# Mutating a minibinder against a Death on curing protein

The target was the Death on curing protein from Haloarculaceae.

Target sequence: MTNDPDLPTPDEIITIHDEIEDVYDLKYTGAAVAAPRLELRNILEEVEEYDGTFLRAAALLRNVLTAHLFEDANKRTSWTVTAFYLESRGAEPAVTDKDEVEKVLKRVRRYDVEELADWLAEGEIDRERLQ

Starting binder: PPPLTLFARARLHMLERYRRGELSPFHLPPLDIAARLVRKEREAAGSTRLPDDVREAERIEAAARAAGGVDFNLGDSVAPR

A model of the two together, with the target as the first chain:
């Protein structure tokens, strides 16, 4: 198992979320769970078990989103955290269609990490499961 | 100089893509967020410099806000799940 110093820290993820609260003037703010920093530490340990930039990005996206750490902006936070990780490693999400991203994030539990990694890397996903 | 932060690395890579005409409008809100976070890091460190990269970032951030018709809600709601 390889430690990835480029993965966001729990503090960085919370900071991204807090900035999204500010940028969009969100009414419902803060954590939705008792120990968000602990949950993020556990999430990141699991993310590190995947090998490769896109697999880790997909695990990060899936795990941050499904953990429901925040009162609002869980989708925007999970997407932005994932985009920052990819971009910081010299990669980028292949997907540029806002409506498709929204549909996938709403149904994220229907896909495993490997399927989400193919989607992030190449834009390939089983679209029949978006219905 | 200290190593670049996550926010600074992400911002720089998105700026490079923007300069090459390879940044989708959908990716502008993340760029705006990264730029805001880098600005806050610089302010907390006491930097008030006006280097060329800061001016370019400001132009790109302004372009991102001017293109602010890009809906970045992604389906968020206050209801859990």
């Amino acid at each position: 198992m390889t430690n990835d110093p480029d993965l966001p820290t729990p503090d960085e993820i919370i900071t991204i979320h807090d900035e999204i609260e500010d940028v969009y003037d969100l009414k419902y703010t803060g954590a939705a769970v008792a120990a968000p920093r602990l949950e993020l530490r556990n999430i990141l340990e699991e993310v590190e078990e995947y090998d490769g930039t896109f697999l880790r990005a997909a695990a990060l996206l899936r795990n941050v989103l499904t953990a429901h750490l925040f009162e609002d902006a869980n989708k925007r936070t999970s997407w932005t955290v994932t985009a920052f990780y990819l971009e910081s490693r010299g990669a980028e999400p292949a997907v540029t269609d806002k409506d498709e991203v929204e549909k996938v994030l709403k149904r994220v539990r229907r896909y495993d990490v490997e399927e989400l990694a193919d989607w992030l890397a190449e834009g390939e996903i089983d679209r029949e499961r978006l219905q | 100089p200290p190593p670049l932060t996550l926010f600074a690395r992400a911002r720089l890579h998105m700026l490079e893509r923007y300069r090459r005409g390879e940044l989708s409008p959908f990716h502008l809100p993340p760029l705006d967020i990264a730029a805001r976070l880098v600005r806050k890091e610089r302010e907390a460190a006491g930097s008030t410099r006006l280097p060329d990269d800061v001016r370019e970032a400001e132009r790109i951030e302004a372009a991102a806000r001017a293109a602010g018709g890009v809906d970045f809600n992604l389906g968020d709601s206050v209801a859990p799940r």

All structures and binding effects below were predicted by a model, and experiments might disagree.

## 1. Mutant F7K, S24D, D76N

Binder Phe7 lay against the target's Ile16 and Phe84, while Ser24 touched target Thr96. Binder Asp76 hydrogen-bonded to the target backbone from Asn74 to Arg76 and formed a salt bridge with Arg76.

The predicted effect was strongly negative, and the starting design remained the reference. No reliable complex emerged. Charging a hydrophobic contact and neutralizing the aspartate were both plausible causes.

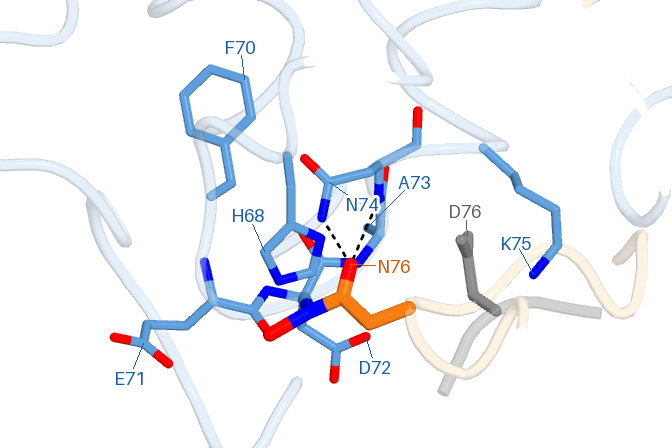
D76N near target Asp72, Asn74 and Lys75, with the old side chain gray, the new one orange and target residues blue. The close-ups each come from a single predicted structure, whose polar contacts are dashed; the text follows the consensus of the predictions, so the two can differ.

## 2. Mutant N73D, G75Y, R81E

In the binder's C-terminal loop, Asn73 grazed target Arg76, Gly75 grazed target Lys75, Glu102 and Lys106, and Arg81 rested on target His68.

The calculation heavily disfavored this mutant. The binder shifted, Glu81 found no lasting partner, and the other new residues made only glancing contact. Added negative charge or bulk in place of glycine may have unsettled the loop.

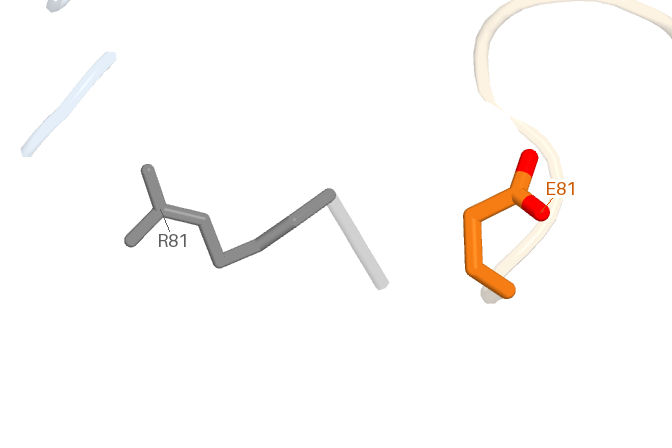
R81E, with the old binder overlaid on the new pose and no target residue close enough to draw.

## 3. Mutant I33L, D52A, A57V

Ile33, in the binder's second helix, contacted target Glu19, Ile20, Thr80 and Phe84. Asp52 and Ala57, in its third helix, had no steady partners.

The combination was predicted to be advantageous and became the reference. Leu33 kept Glu19 and Ile20 but traded Thr80 and Phe84 for Val23. Leucine may have fitted better, although the other mutations, still off the interface, could have helped through the fold.

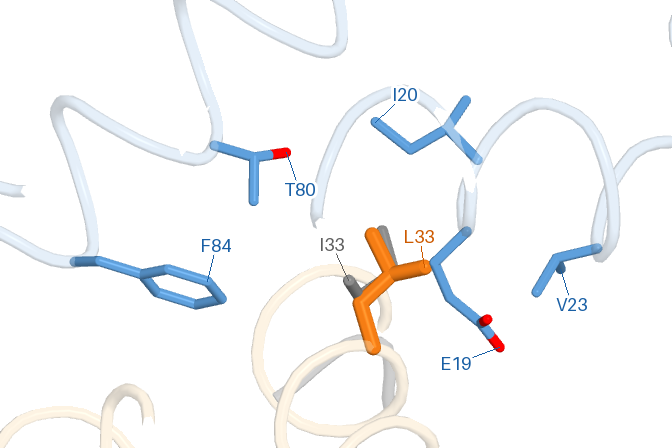
I33L among target Glu19, Ile20, Val23, Thr80 and Phe84.

## 4. Mutant F26I, D71P, L74F

Binder Phe26 and Leu74 both met the target's Trp79, Lys98 and Val101, while binder Asp71 paired with Lys98.

By the model, this mutant was much less likely to bind. Ile26 lost Trp79 and Pro71 lost the salt bridge. Phe74 reached target Glu102 and Leu105, which apparently did not compensate.

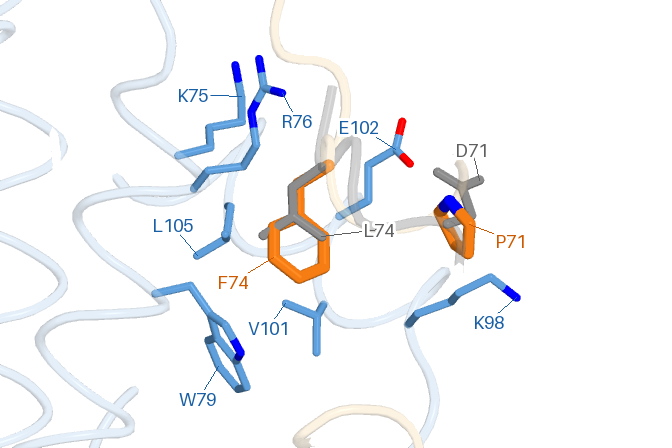
L74F and D71P near target Trp79, Lys98, Val101 and Leu105.

## 5. Mutant R9N, R17D, S77A

From the binder's first helix, Arg9 formed a salt bridge with target Asp6, and Arg17 with target Glu87. Ser77 brushed target Asp72.

These mutations were predicted to be severely damaging. Both bridges vanished, as did binder His13's hydrogen bond to Glu87. Asp17 faced target Glu87 and Glu92, suggesting that repulsion had replaced attraction.

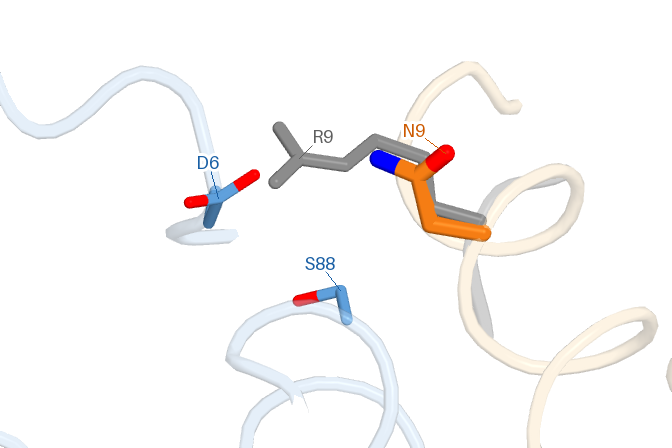
R9N beside target Asp6 and Ser88.

## 6. Mutant L33A, D71E, L74Q

Binder Leu33 covered target Ile20 and Val23, Asp71 paired with target Lys98, and Leu74 nestled against target Trp79 and Val101.

The calculation strongly disfavored the mutant and could not place it reliably. D71E preserved charge, so the loss of both leucines' hydrophobic packing seemed the likelier cause.

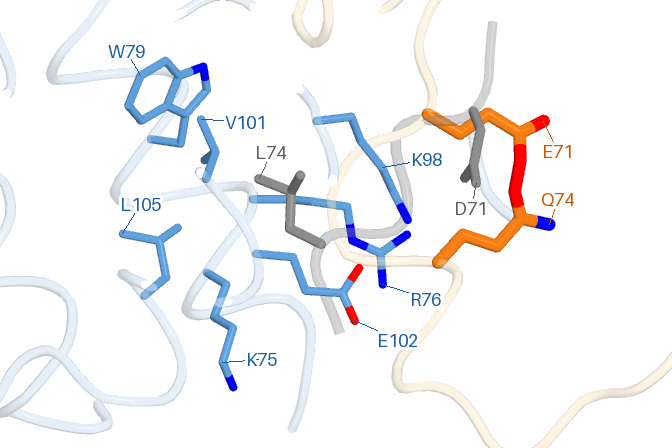
L74Q and D71E overlaid on the reference pose, near target Trp79, Lys98 and Val101.

## 7. Mutant D71A, F72Y, G75V

Binder Phe72 sat against target Tyr24, Arg76 and Trp79, between the Lys98-paired Asp71 and the lightly engaged Gly75 of the same loop.

Binding was far less likely, by the model, and the pose was uncertain. The loop may have suffered from losing a charge, gaining a hydroxyl or giving up glycine's flexibility.

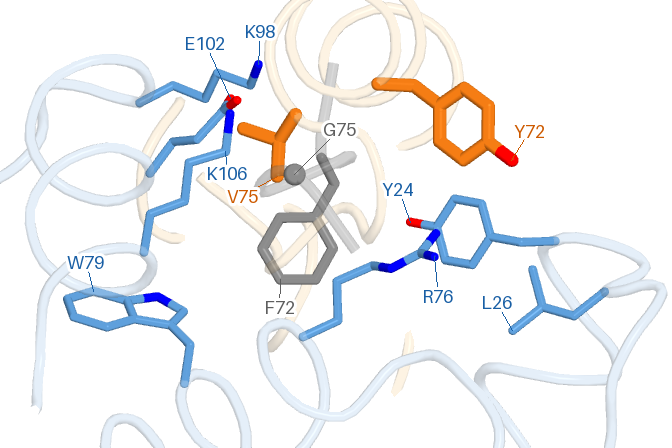
F72Y and G75V overlaid on the reference pose, near target Tyr24, Arg76, Trp79 and Glu102.

## 8. Mutant H13Y, S24G, L74Y

Binder His13 hydrogen-bonded to target Glu87, Ser24 touched target Thr96, and Leu74 adjoined target Trp79 and Val101.

The predicted effect was sharply negative. With no dependable pose to inspect, crowding by either tyrosine was only a conjecture.

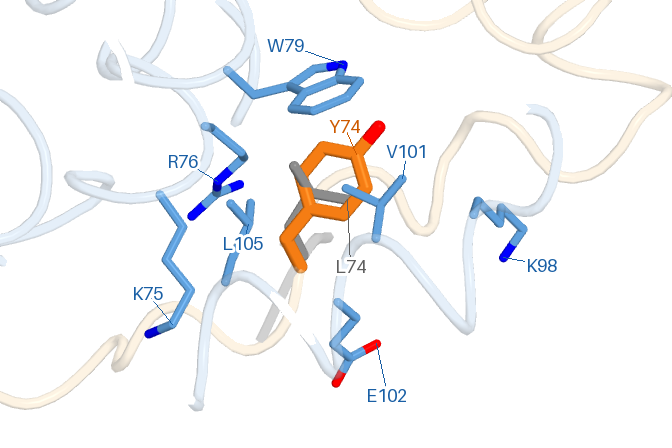
L74Y near target Trp79, Val101 and Leu105.

## 9. Mutant R17I, L37Y, L74F

Binder Arg17 paired with target Glu87, Leu37 lay along target Thr15, Ile16 and Glu19, and Leu74 met target Trp79.

This set was predicted to be highly damaging, leaving no convincing complex. Isoleucine could not form the salt bridge, and the rings may have been too bulky for the leucine sites.

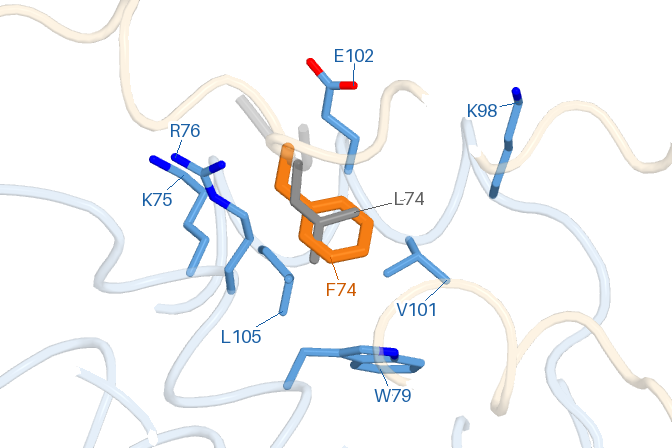
L74F near target Arg76, Trp79 and Val101.

## 10. Mutant R17I, R36L, L74M

Binder Arg17 faced target Glu87 and Glu92, Arg36 leaned on target Glu19 and Val23, and Leu74 bordered target Val101.

The model made binding much less likely and settled on no clear pose. Methionine was a mild replacement for leucine, so removing positive charges beside acidic target residues perhaps mattered more.

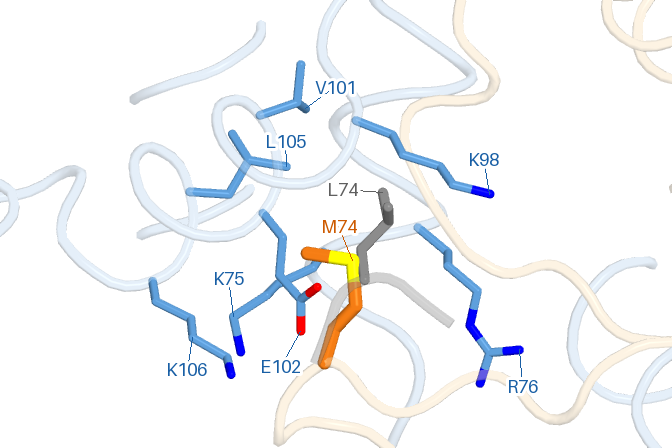
L74M near target Lys98, Val101 and Leu105.

## 11. Mutant F7H, R17Q, L33K

Binder Phe7 contacted target Ile16 and Phe84, Arg17 bridged to target Glu87, and Leu33 met target Ile20 and Val23.

The mutant was strongly disfavored by the calculation, and its placement was unresolved. Polar side chains probably suited the hydrophobic sites poorly, and glutamine lacked arginine's charge.

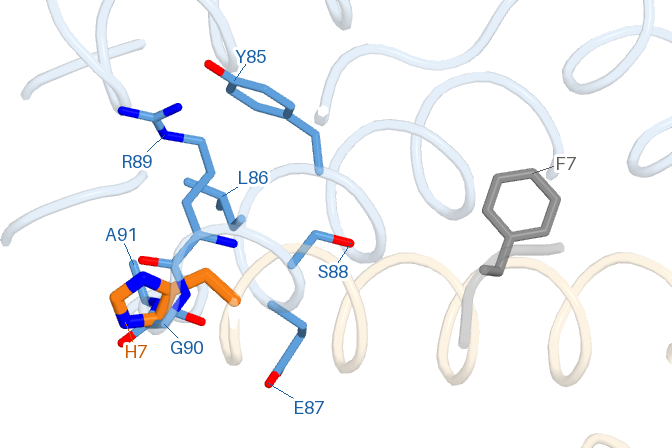
F7H overlaid on the reference pose, near target Tyr85, Glu87 and Ser88.

## 12. Mutant S24N, A34S, F72Y

Binder Ser24 touched target Thr96, Ala34 touched target Phe84, and Phe72 rested on target Tyr24, Arg76 and Trp79.

A large negative effect was predicted. Asn24 kept its contact, but Ser34 lost Phe84, and Tyr72 left its site for target Lys98. The added hydroxyls may have been unwelcome against aromatic surfaces.

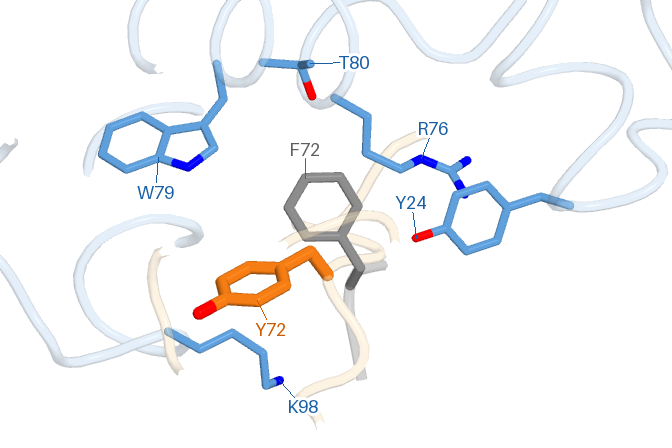
F72Y with target Tyr24, Arg76, Trp79 and Lys98.

## 13. Mutant R11M, H27E, V78D

Binder Arg11 had no steady partner, His27 touched target Pro93, and Val78 lay on target Tyr28 and Asp72.

The calculation favored this mutant, which became the reference. Met11 stayed off the interface, Asp78 only grazed Asp72, and Glu27 touched target Thr96 while approaching the like-charged Glu87. Binder Phe7 regained target Thr15 and His13 regained target Ala91, but the contacts did not clearly explain the gain.

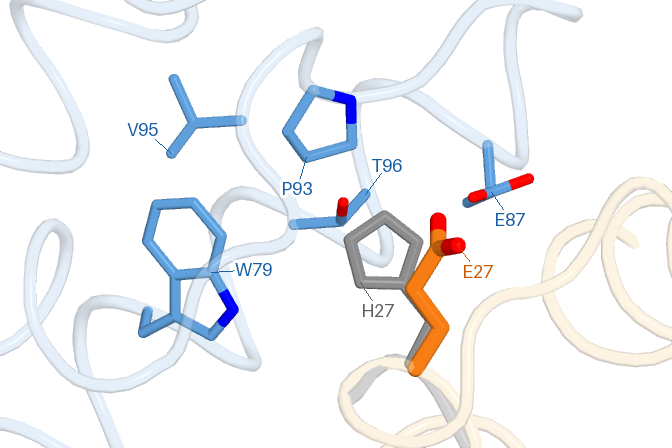
H27E near target Glu87, Pro93 and Thr96.

## 14. Mutant P29V, K40R, D78Y

Binder Pro29 skimmed target Tyr24, Lys40 formed a salt bridge with target Glu19, and Asp78 skimmed target Asp72.

The mutations were predicted to be tolerated, with essentially no change, and were not carried forward. Arg40 kept the bridge, suggesting that either positive residue could serve. Tyr78 reached target Tyr28, while binder Leu33 lost Glu19 and Val23.

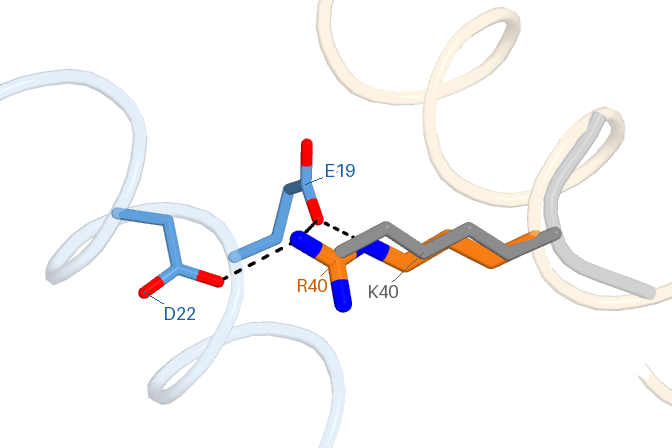
K40R beside target Glu19 and Asp22.

## 15. Mutant A10R, R17L, F72L

Binder Ala10 sat against target Phe84, Arg17 now bridged both target Glu87 and Glu92, and Phe72 met target Trp79.

The predicted damage was severe, and no trustworthy pose remained. Crowding at position 10, lost charge and a missing aromatic ring could each have contributed.

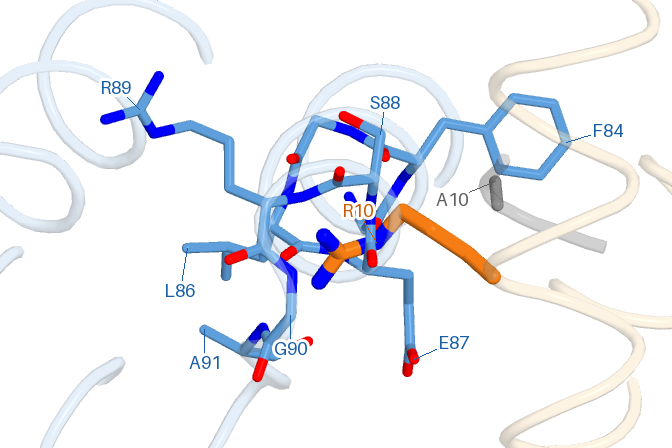
A10R overlaid on the reference pose, near target Phe84, Glu87 and Ser88.

## 16. Mutant A10H, S24T, P30Q

Binder Ala10 contacted target Phe84, Pro30 only brushed it, and Ser24 touched target Thr96.

This mutant was far less likely to bind, by the model. His10 added target Glu87 and Ser88, and Gln30 reached Phe84, but binder Leu6 lost target Pro8 and Phe84, and Arg9 lost its bridge to Asp6. The larger residues may have pried the first helix away.

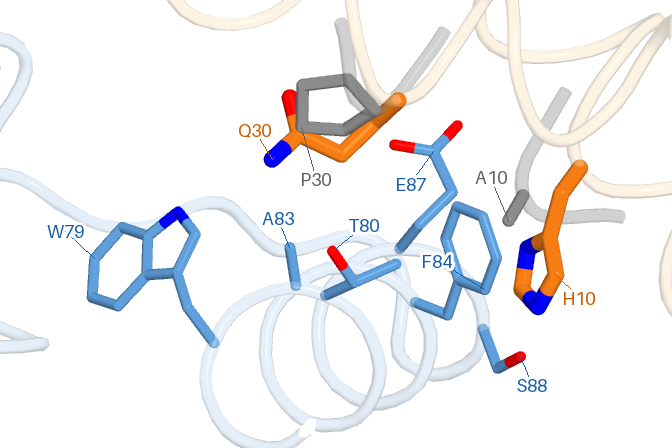
A10H and P30Q near target Trp79, Phe84 and Glu87.

## 17. Mutant E27N, P30Y, G75Q

Binder Glu27 touched target Thr96, Pro30 grazed target Phe84, and Gly75 grazed target Glu102 and Lys106.

The predicted effect was negative. Tyr30 hydrogen-bonded to target Trp79, and the Gln75 backbone to Glu102. However, Asn27 nearly lost Thr96, binder Arg17 lost its bridge to Glu92, and Leu33 lost Val23. The new bonds apparently did not repay these losses.

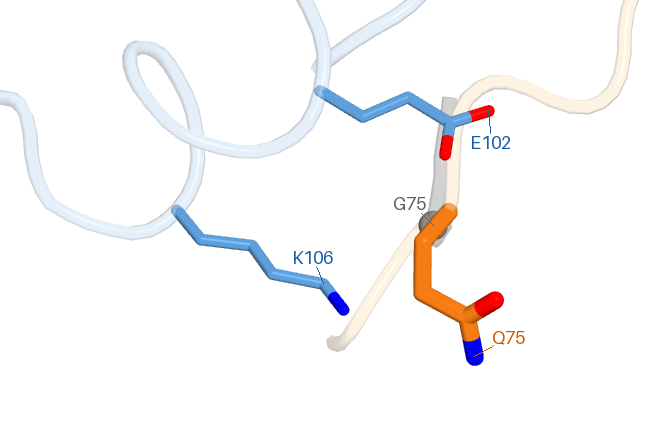
G75Q beside target Glu102 and Lys106.

## 18. Mutant R17D, F72L, N73L

Binder Arg17 paired with target Glu87 and Glu92, Phe72 met target Tyr24 and Trp79, and the Asn73 backbone hydrogen-bonded to target Arg76.

The calculation disfavored this mutant by a wide margin. Asp17 again faced like charges, and Leu72 left the aromatic site, although Leu73 reached Tyr24. Repulsion and a rearranged loop were both plausible causes.

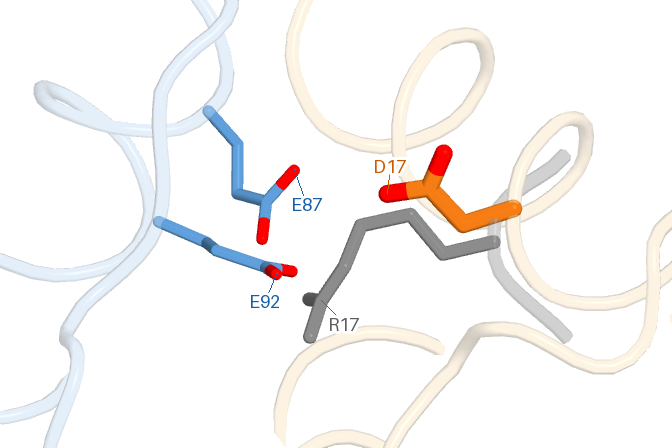
R17D beside target Glu87 and Glu92.

## 19. Mutant F26E, L37K, A79T

Binder Phe26 lay on target Trp79 and Val101, Leu37 met target Ile16 and Glu19, and Ala79 brushed target Tyr28.

The mutations were predicted to be very damaging, with no credible complex. Placing charges against hydrophobic surfaces probably outweighed any attraction to nearby target Lys98 or Glu19.

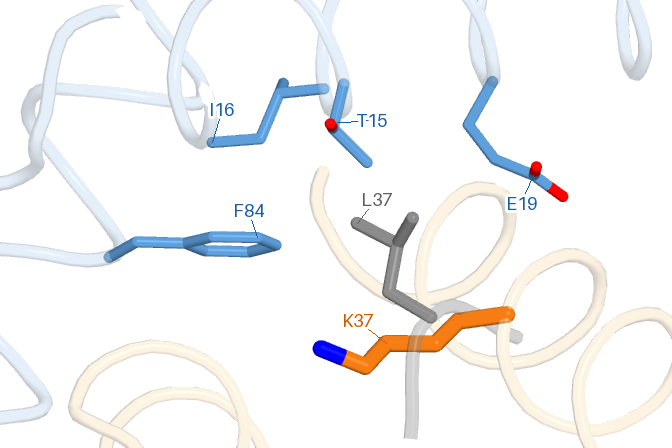
L37K overlaid on the reference pose, near target Thr15, Ile16, Glu19 and Phe84.

## What the predictions favored

The best design was mutant 13, carrying R11M, H27E, I33L, D52A, A57V and V78D. Its interface was confidently predicted.

Final binder: PPPLTLFARAMLHMLERYRRGELSPFELPPLDLAARLVRKEREAAGSTRLPADVREVERIEAAARAAGGVDFNLGDSDAPR

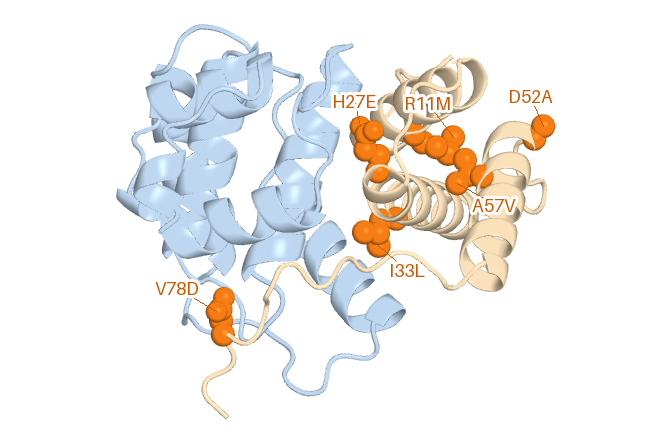
The final complex, with the target pale blue, the binder pale orange and side chains that differ from the start as orange spheres.

Because mutations came in groups, each positional preference was an inference. The predictions favored hydrophobic binder residues at two target surfaces. Leu6, Phe7, Leu33, Leu37 and the small Ala10 and Ala34 covered the region of target Ile16, Ile20 and Phe84. Phe26, Phe72 and Leu74 surrounded target Trp79.

Favored designs also kept complementary charges: binder Arg9 for target Asp6, Arg17 for Glu87 and Glu92, lysine or arginine at 40 for Glu19, Asp71 for Lys98, and Asp76 for Arg76. Binder His13 hydrogen-bonded to target Glu87.

The calculation disfavored mutants that made the hydrophobic positions polar, removed the charge of binder Arg17, enlarged Ala10, Pro30 or Gly75, or replaced Ser24, Phe72 or Leu74, even conservatively. Extra contacts were best avoided when they came at the expense of established ones.